Mutating a minibinder against a VapC family toxin

The target is a bacterial VapC family toxin from a type II toxin-antitoxin system.

Target sequence: MLALVDSGAQVGISAVAWYEFSRGPRTPQQLAVARSFFGPEGVASFSEAVAADAAEVFRSLGCPRTRGNDIAIGVTAVHHGALLLTRNMRDFAGIPDLQLLQA

Starting binder: QEERYTREELEEILRRFVEAIKKAQEESGRRILVAFSDFEFDPDADPLETIAQIALSRIASLGSFLSQ

The structures and binding effects described here are computed predictions, not measurements.

The first trial applies Glu11→Lys/Phe36→Ala/Phe41→Ala to the starting binder, which serves as the current lead. Helical Glu11 touches the target's Leu2, while loop residues Phe36 and Phe41 meet its Ile13, Phe21, Phe38 and Arg26. According to the prediction, the variant holds the target about equally well, and the lead stays. Ala36 touches the target's Ala17 and Glu20, while Lys11 and Ala41 lack steady contacts. New packing by binder Val18, Val34 and Ala35 may offset the lost rings.

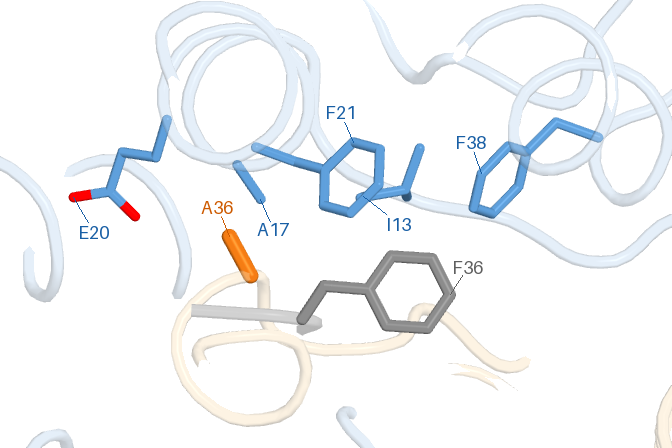
Phe36→Ala near target Ile13, Phe21 and Phe38, with the old side chain gray, the new orange and target residues blue. These views use one predicted model apiece and draw its polar contacts as dashes; the text counts only contacts that most of the models share.

Phe17→Arg/Leu48→Phe alters both binder helices, where Phe17 rests on the target's Phe37 and Leu85 and Leu48 grazes its Val33. Against the current lead, the variant is predicted to be a poorer binder. It has no reliable placement, though a charge among hydrophobic residues is a plausible cause.

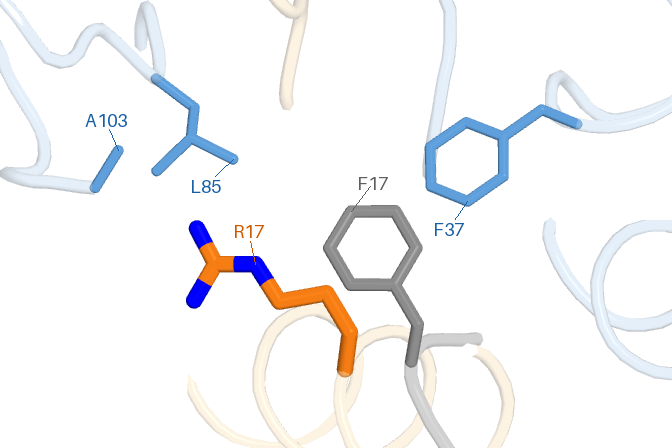
Phe17→Arg near target Phe37 and Leu85.

In Glu11→Gln/Gln25→Asn/Ile32→Glu, the first two residues touch the target's Leu2 and, lightly, Ala9 and Gln10. Ile32, in the binder's strand, pairs with target Gly12 and lies against Leu83 and Leu101. With these mutations, predicted binding weakens. The geometry is uncertain, but a carboxylate would suit those leucines poorly.

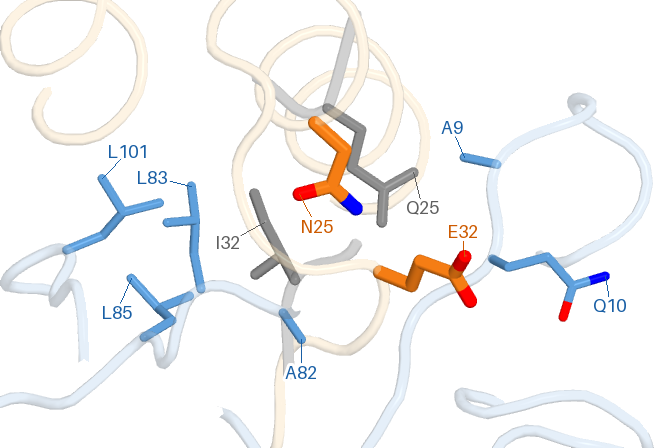
Ile32→Glu and Gln25→Asn, overlaid on the earlier pose, near target Ala9, Gln10, Leu83 and Leu101.

Arg30→Tyr/Phe36→Met/Phe41→Glu replaces the two loop rings along with Arg30, which hydrogen-bonds to the target's Gln99 and the backbone of Gly81 and Ala82. The binder is expected to hold on more loosely, and no dependable complex emerges. Since both rings could become alanine, suspicion falls on losing Arg30 or adding the glutamate.

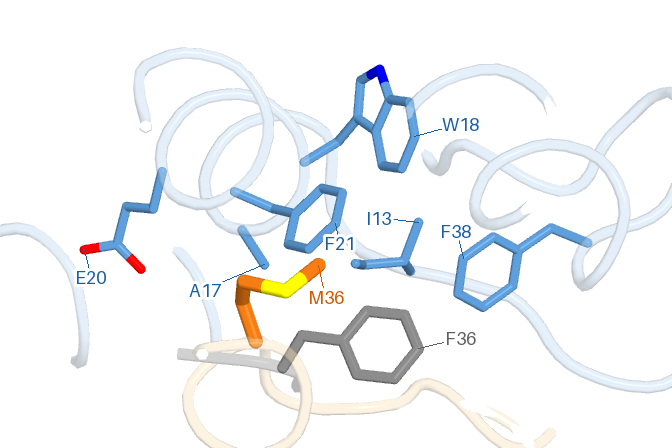
Phe36→Met near target Ile13, Phe21 and Phe38.

Arg30→Gln/Leu33→Glu/Phe41→Tyr revisits two loop positions and adds strand residue Leu33, which nestles against target Ile13, Ala44, Ala77 and Ala82 while pairing with Leu83 and Leu85. Predicted affinity sinks below the current lead's. Contacts cannot be assigned, but burying a charge in that nonpolar pocket is probably costly.

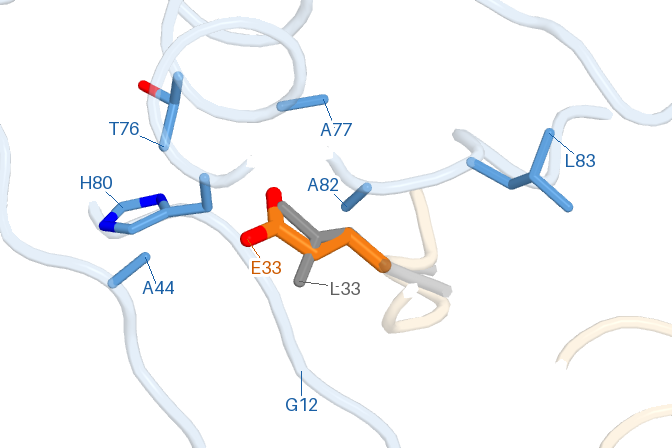
Leu33→Glu near target Ala44, Ala77 and Ala82.

Leu14→Ile/Val18→Ile/Ser61→Ala changes helical residues that touch, respectively, the target's Phe37, Ala9 and Ala103, with Ser61 also hydrogen-bonding to the terminal backbone. This makes for an essentially unchanged binder in the prediction, and the lead stays. Ile14 brushes target Val5, Ile18 meets Leu4 and Val5, and Ala61 retains Ala103. The serine's hydrogen bonds appear dispensable.

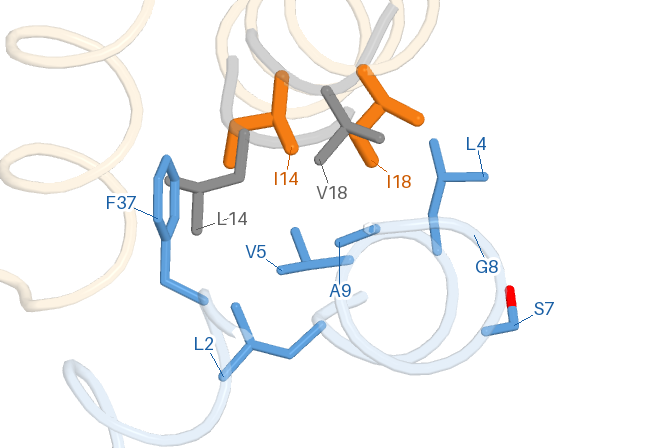
Val18→Ile and Leu14→Ile near target Leu4, Val5, Ala9 and Phe37.

Ser28→Gly/Leu33→Ile alters a helical serine that skims target Leu83, together with the pocket-filling strand leucine. According to the prediction, the binder becomes worse at holding the target, and its position is unresolved. The pocket may dislike isoleucine's branching, or glycine may loosen the helix.

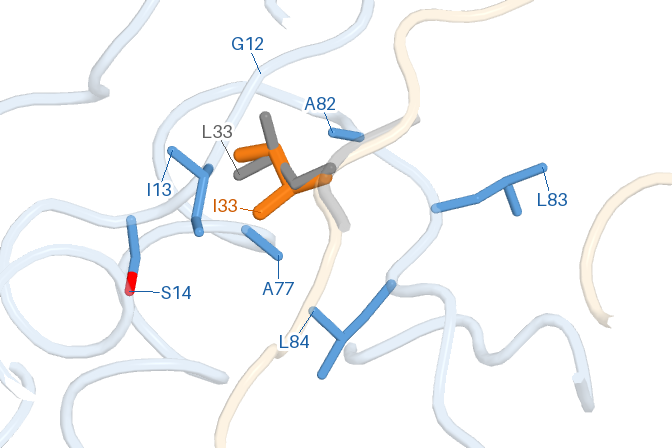
Leu33→Ile near target Ile13, Ala77 and Ala82.

Arg31→Ile/Ile32→Pro/Asp42→Trp changes two residues that pair with the target's Leu83 and Gly12, plus a loop aspartate without a steady partner. Against the current lead, the variant is predicted to be a poorer binder. No trustworthy structure results, but proline lacks an amide hydrogen and could disrupt strand pairing.

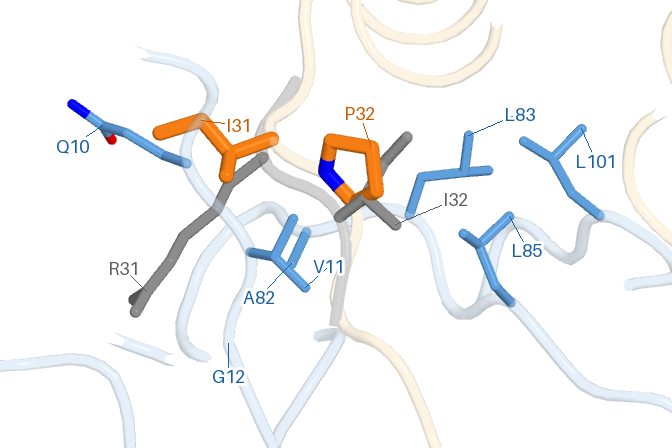
Arg31→Ile and Ile32→Pro near target Gly12, Leu83 and Leu101.

In Leu14→Arg/Ser37→Asp/Ser57→Asn, Leu14 starts against target Phe37, while loop Ser37 and helical Ser57 only graze target Glu20 and Arg87, respectively. With these mutations, predicted binding strengthens greatly, and the variant becomes the current lead. The binder shifts, and Asp37 hydrogen-bonds to the target's Thr86, Asn88 and Arg87 backbone. Arg14 lies along target Ser36 and Phe37, while Asn57 remains peripheral. The aspartate's polar network is the likeliest explanation, although its effect is not isolated.

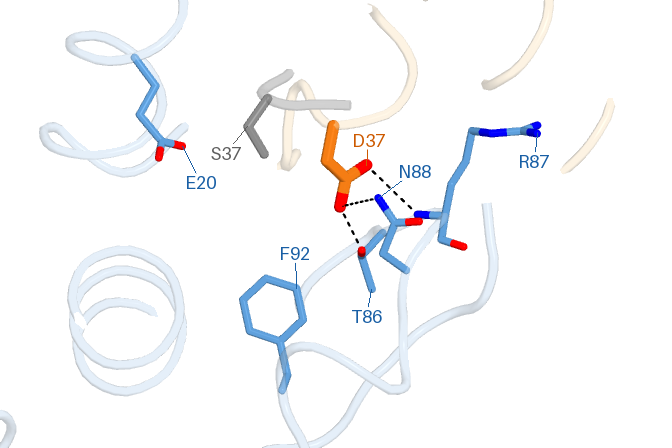
Ser37→Asp near target Thr86, Arg87 and Asn88.

Arg30→Lys/Asp46→Ser changes two loop residues: Arg30 now bonds to target Gly81 and Gln99, and Asp46 brushes target Gln30. The binder is expected to hold on more loosely than the current lead. In a shifted pose, Lys30 keeps Gln99 but loses the Gly81 backbone bond, and Ser46 has no steady contact. Arginine's multiple hydrogen-bond donors may matter more than charge alone.

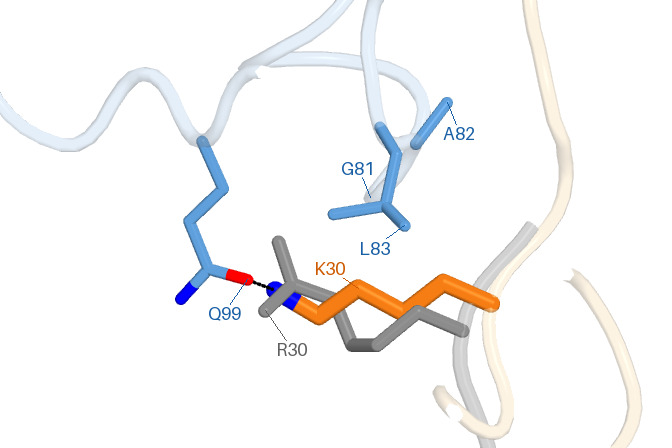
Arg30→Lys near target Gly81, Leu83 and Gln99.

Phe17→Tyr/Asp38→Ala/Leu48→Arg replaces residues lying against the target's Val11 and Phe37, its Arg87, and its Gln30 and Val33, respectively. Predicted affinity falls far below the current lead's, with no credible docking. Removing an acid beside Arg87 or placing a charge against Val33 could each contribute.

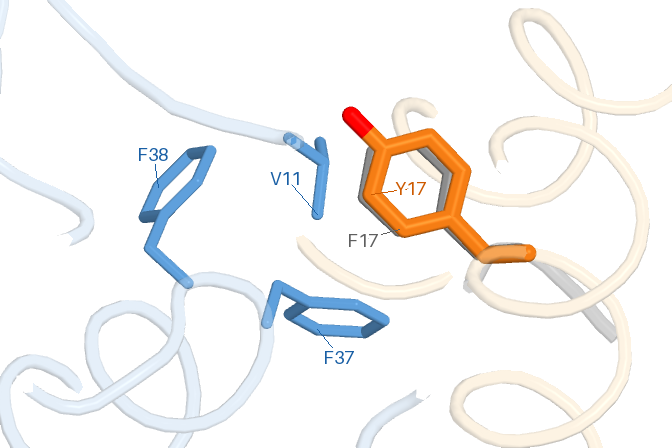
Phe17→Tyr near target Val11, Phe37 and Phe38.

Ile21→Val trims a first-helix residue that touches target Val11. This makes for a better binder in the prediction, and it becomes the current lead. Val21 keeps that contact, while binder Ile32 and Leu33 each lose one. The contacts do not explain the gain, though the smaller side chain may fit more comfortably.

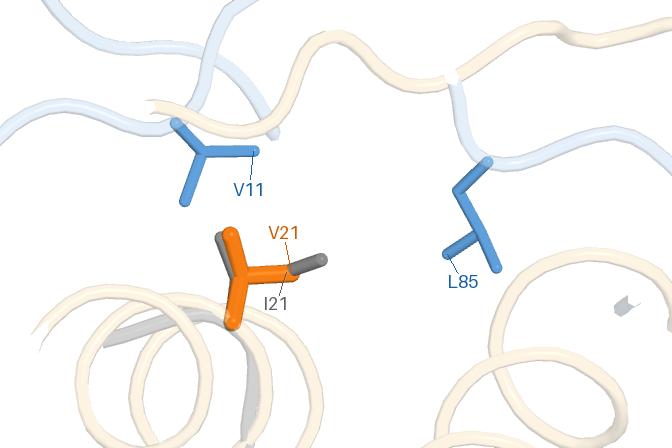
Ile21→Val near target Val11 and Leu85.

Leu48→Met/Leu62→Ala alters second-helix leucines that meet target Gln30 and Val33, and target Leu85, respectively. According to the prediction, the binder becomes far worse at holding the target. Its placement is unreliable, but alanine could leave a hydrophobic gap, and methionine may fit less well.

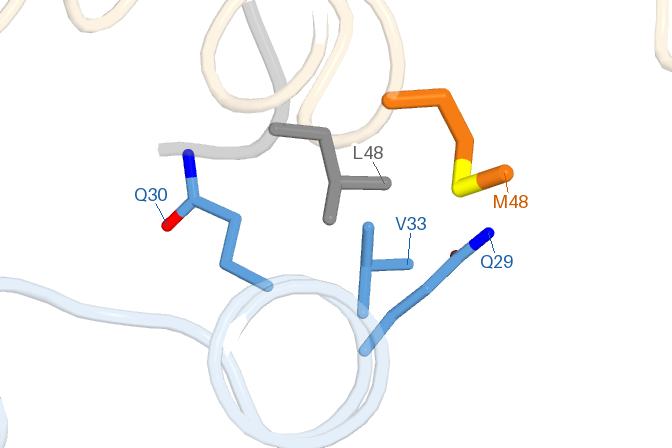
Leu48→Met near target Gln29, Gln30 and Val33.

Phe17→Thr/Lys22→Ile/Gln25→Ser reworks the first helix, where Phe17 covers target Val11 and Phe37, Lys22 touches Ala9, and Gln25 skims Gly8 and Gln10. Against the current lead, the variant is predicted to be a much poorer binder. No clear arrangement emerges, and losing the ring's bulk is one possible cause.

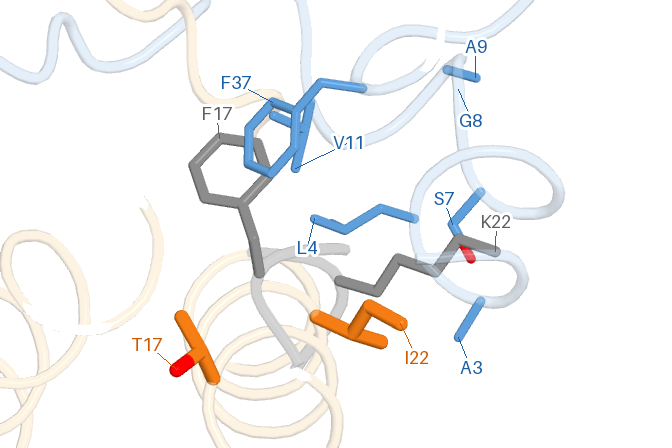
Lys22→Ile and Phe17→Thr near target Ala9, Val11 and Phe37.

Phe17→Tyr/Ser61→Ile changes the same ring and the second-helix serine beside target Ala103. With these mutations, predicted binding strengthens, giving a new current lead. The binder shifts so that Tyr17 meets target Leu4 and Phe37, while Ile61 reaches Leu85 as well as Ala103. Added hydrophobic coverage may explain the gain. Tyrosine is evidently tolerated here, suggesting that its earlier companions, Ala38 and Arg48, caused that trial's loss.

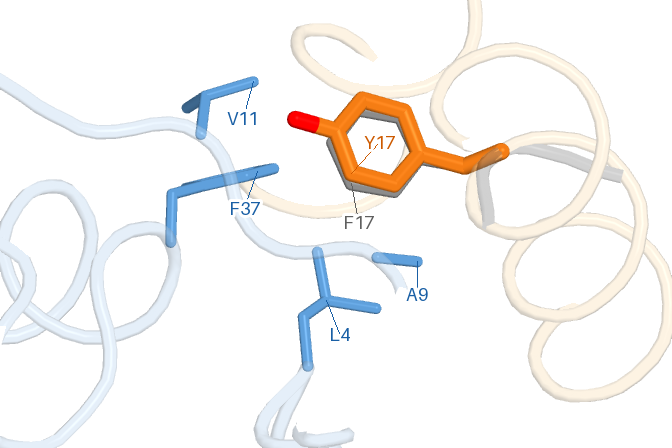
Phe17→Tyr, with the old binder overlaid on the new pose, near target Leu4, Val11 and Phe37.

Glu40→Asp/Phe41→Leu/Phe65→Gly involves a loop glutamate salt-bridged to target Arg87, a loop ring on target Phe21, Gln30 and Val33, and a helical ring on target Leu83 and Leu101. The binder is expected to hold on far more loosely, and its orientation is uncertain. Glycine would uncover the leucines, while aspartate may be too short for the bridge.

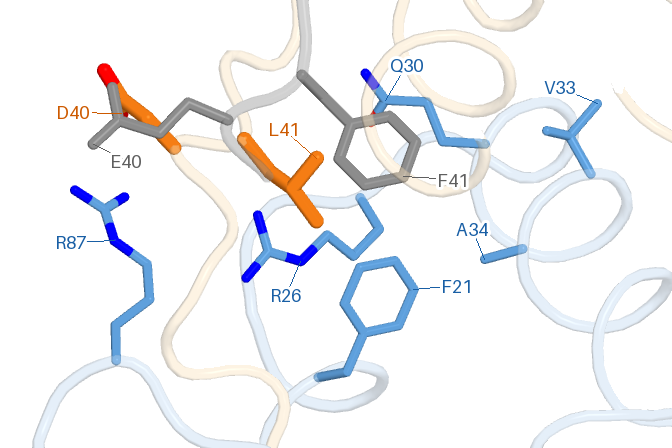
Phe41→Leu and Glu40→Asp near target Phe21, Val33 and Arg87.

Asp37→Lys/Leu62→Tyr/Phe65→Met replaces the aspartate bonded to target Thr86, Arg87 and Asn88, plus two helical residues covering target Leu101. Predicted affinity drops far below the current lead's. No convincing complex forms, but lysine cannot accept the aspartate's hydrogen bonds and could be repelled by Arg87.

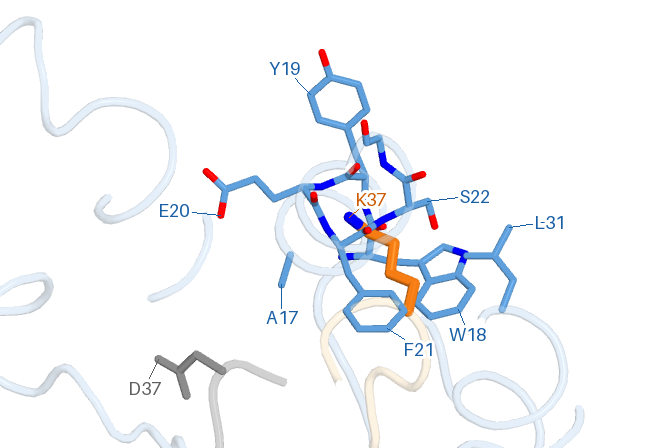
Asp37→Lys, overlaid on the earlier pose, with target Ala17, Glu20, Phe21 and Arg23.

In Val34→Leu/Ala45→Val/Leu48→Met, strand residue Val34 sits among target Val11, Ile13 and Phe38, while Ala45 and Leu48 lightly touch target Gln29 and the amino terminus, respectively. This makes for a much worse binder in the prediction. Leu34 keeps Val11 and its backbone pairing but loses Ile13 and Phe38; Val45 lacks steady contact, and Met48 meets target Val33. Leucine may fit the strand site poorly, although Met48 has now accompanied two large losses.

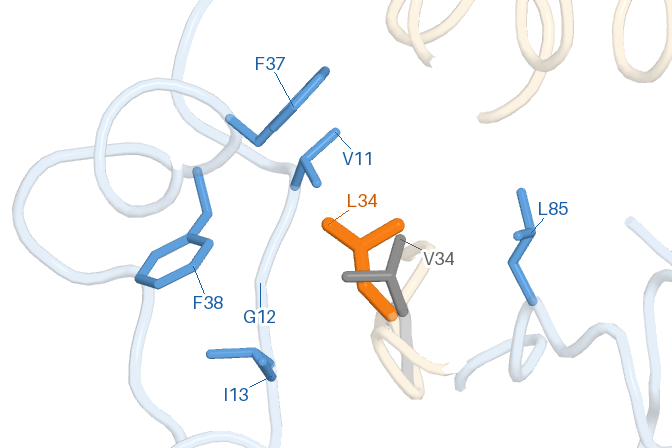
Val34→Leu near target Val11, Ile13 and Phe38.

Pro43→Glu/Pro47→Phe replaces a loop proline grazing target Gln30 and a second-helix proline touching target Gln29. According to the prediction, the binder becomes far worse at holding the target. Glu43 has no steady partner, and Phe47 reaches target Phe21, Gln30 and Val33, but the binder shifts and loses contacts with target Leu4, Ala9 and Gly81. The prolines may help set the binder's shape.

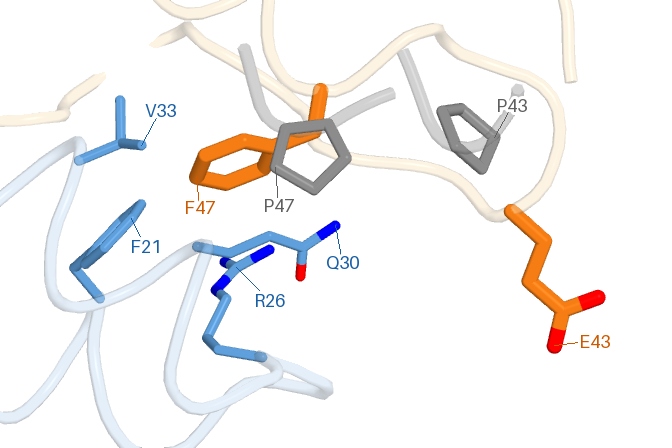
Pro47→Phe and Pro43→Glu, with the old binder overlaid on the new pose, near target Phe21, Gln30 and Val33.

The best design overall carries Leu14→Arg/Phe17→Tyr/Ile21→Val/Ser37→Asp/Ser57→Asn/Ser61→Ile. It is predicted to bind far better than the starting binder, with a confidently modelled interface.

Final binder: QEERYTREELEEIRRRYVEAVKKAQEESGRRILVAFDDFEFDPDADPLETIAQIALNRIAILGSFLSQ

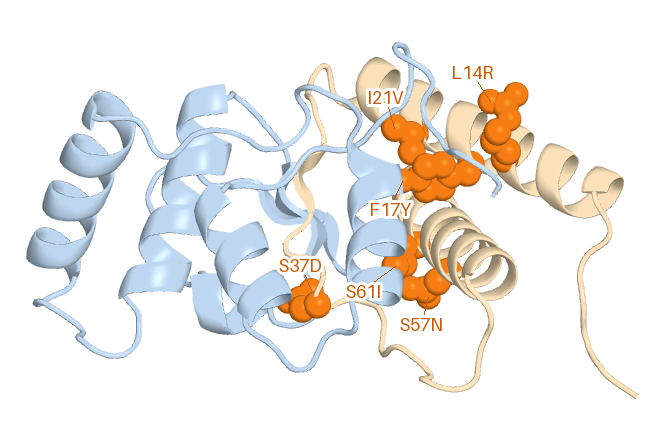
The final complex, with the target pale blue, the binder pale orange and side chains that differ from the start as orange spheres.

The predictions favor a binder whose strand pairs with the target's Gly12, Leu83 and Leu85, presenting hydrophobic Ile32, Leu33 and Val34. Polar anchors flank it: binder Arg30 at target Gly81, and Asp37 and Glu40 at the target's Thr86 to Asn88 loop. The binder's helices do best with an aromatic residue at 17 against target Phe37, a compact valine at 21 against Val11, and Ile61, Leu62 and Phe65 covering target Leu83, Leu85 and Leu101.

Most of this evidence comes from combined mutations, so individual preferences remain inferences. The predictions nevertheless argue against charge or proline in the binder's strand, reshaping its hydrophobic side chains, replacing Arg30, removing the acids near target Arg87, shrinking residues 17, 62 or 65, and exchanging the prolines at 43 and 47.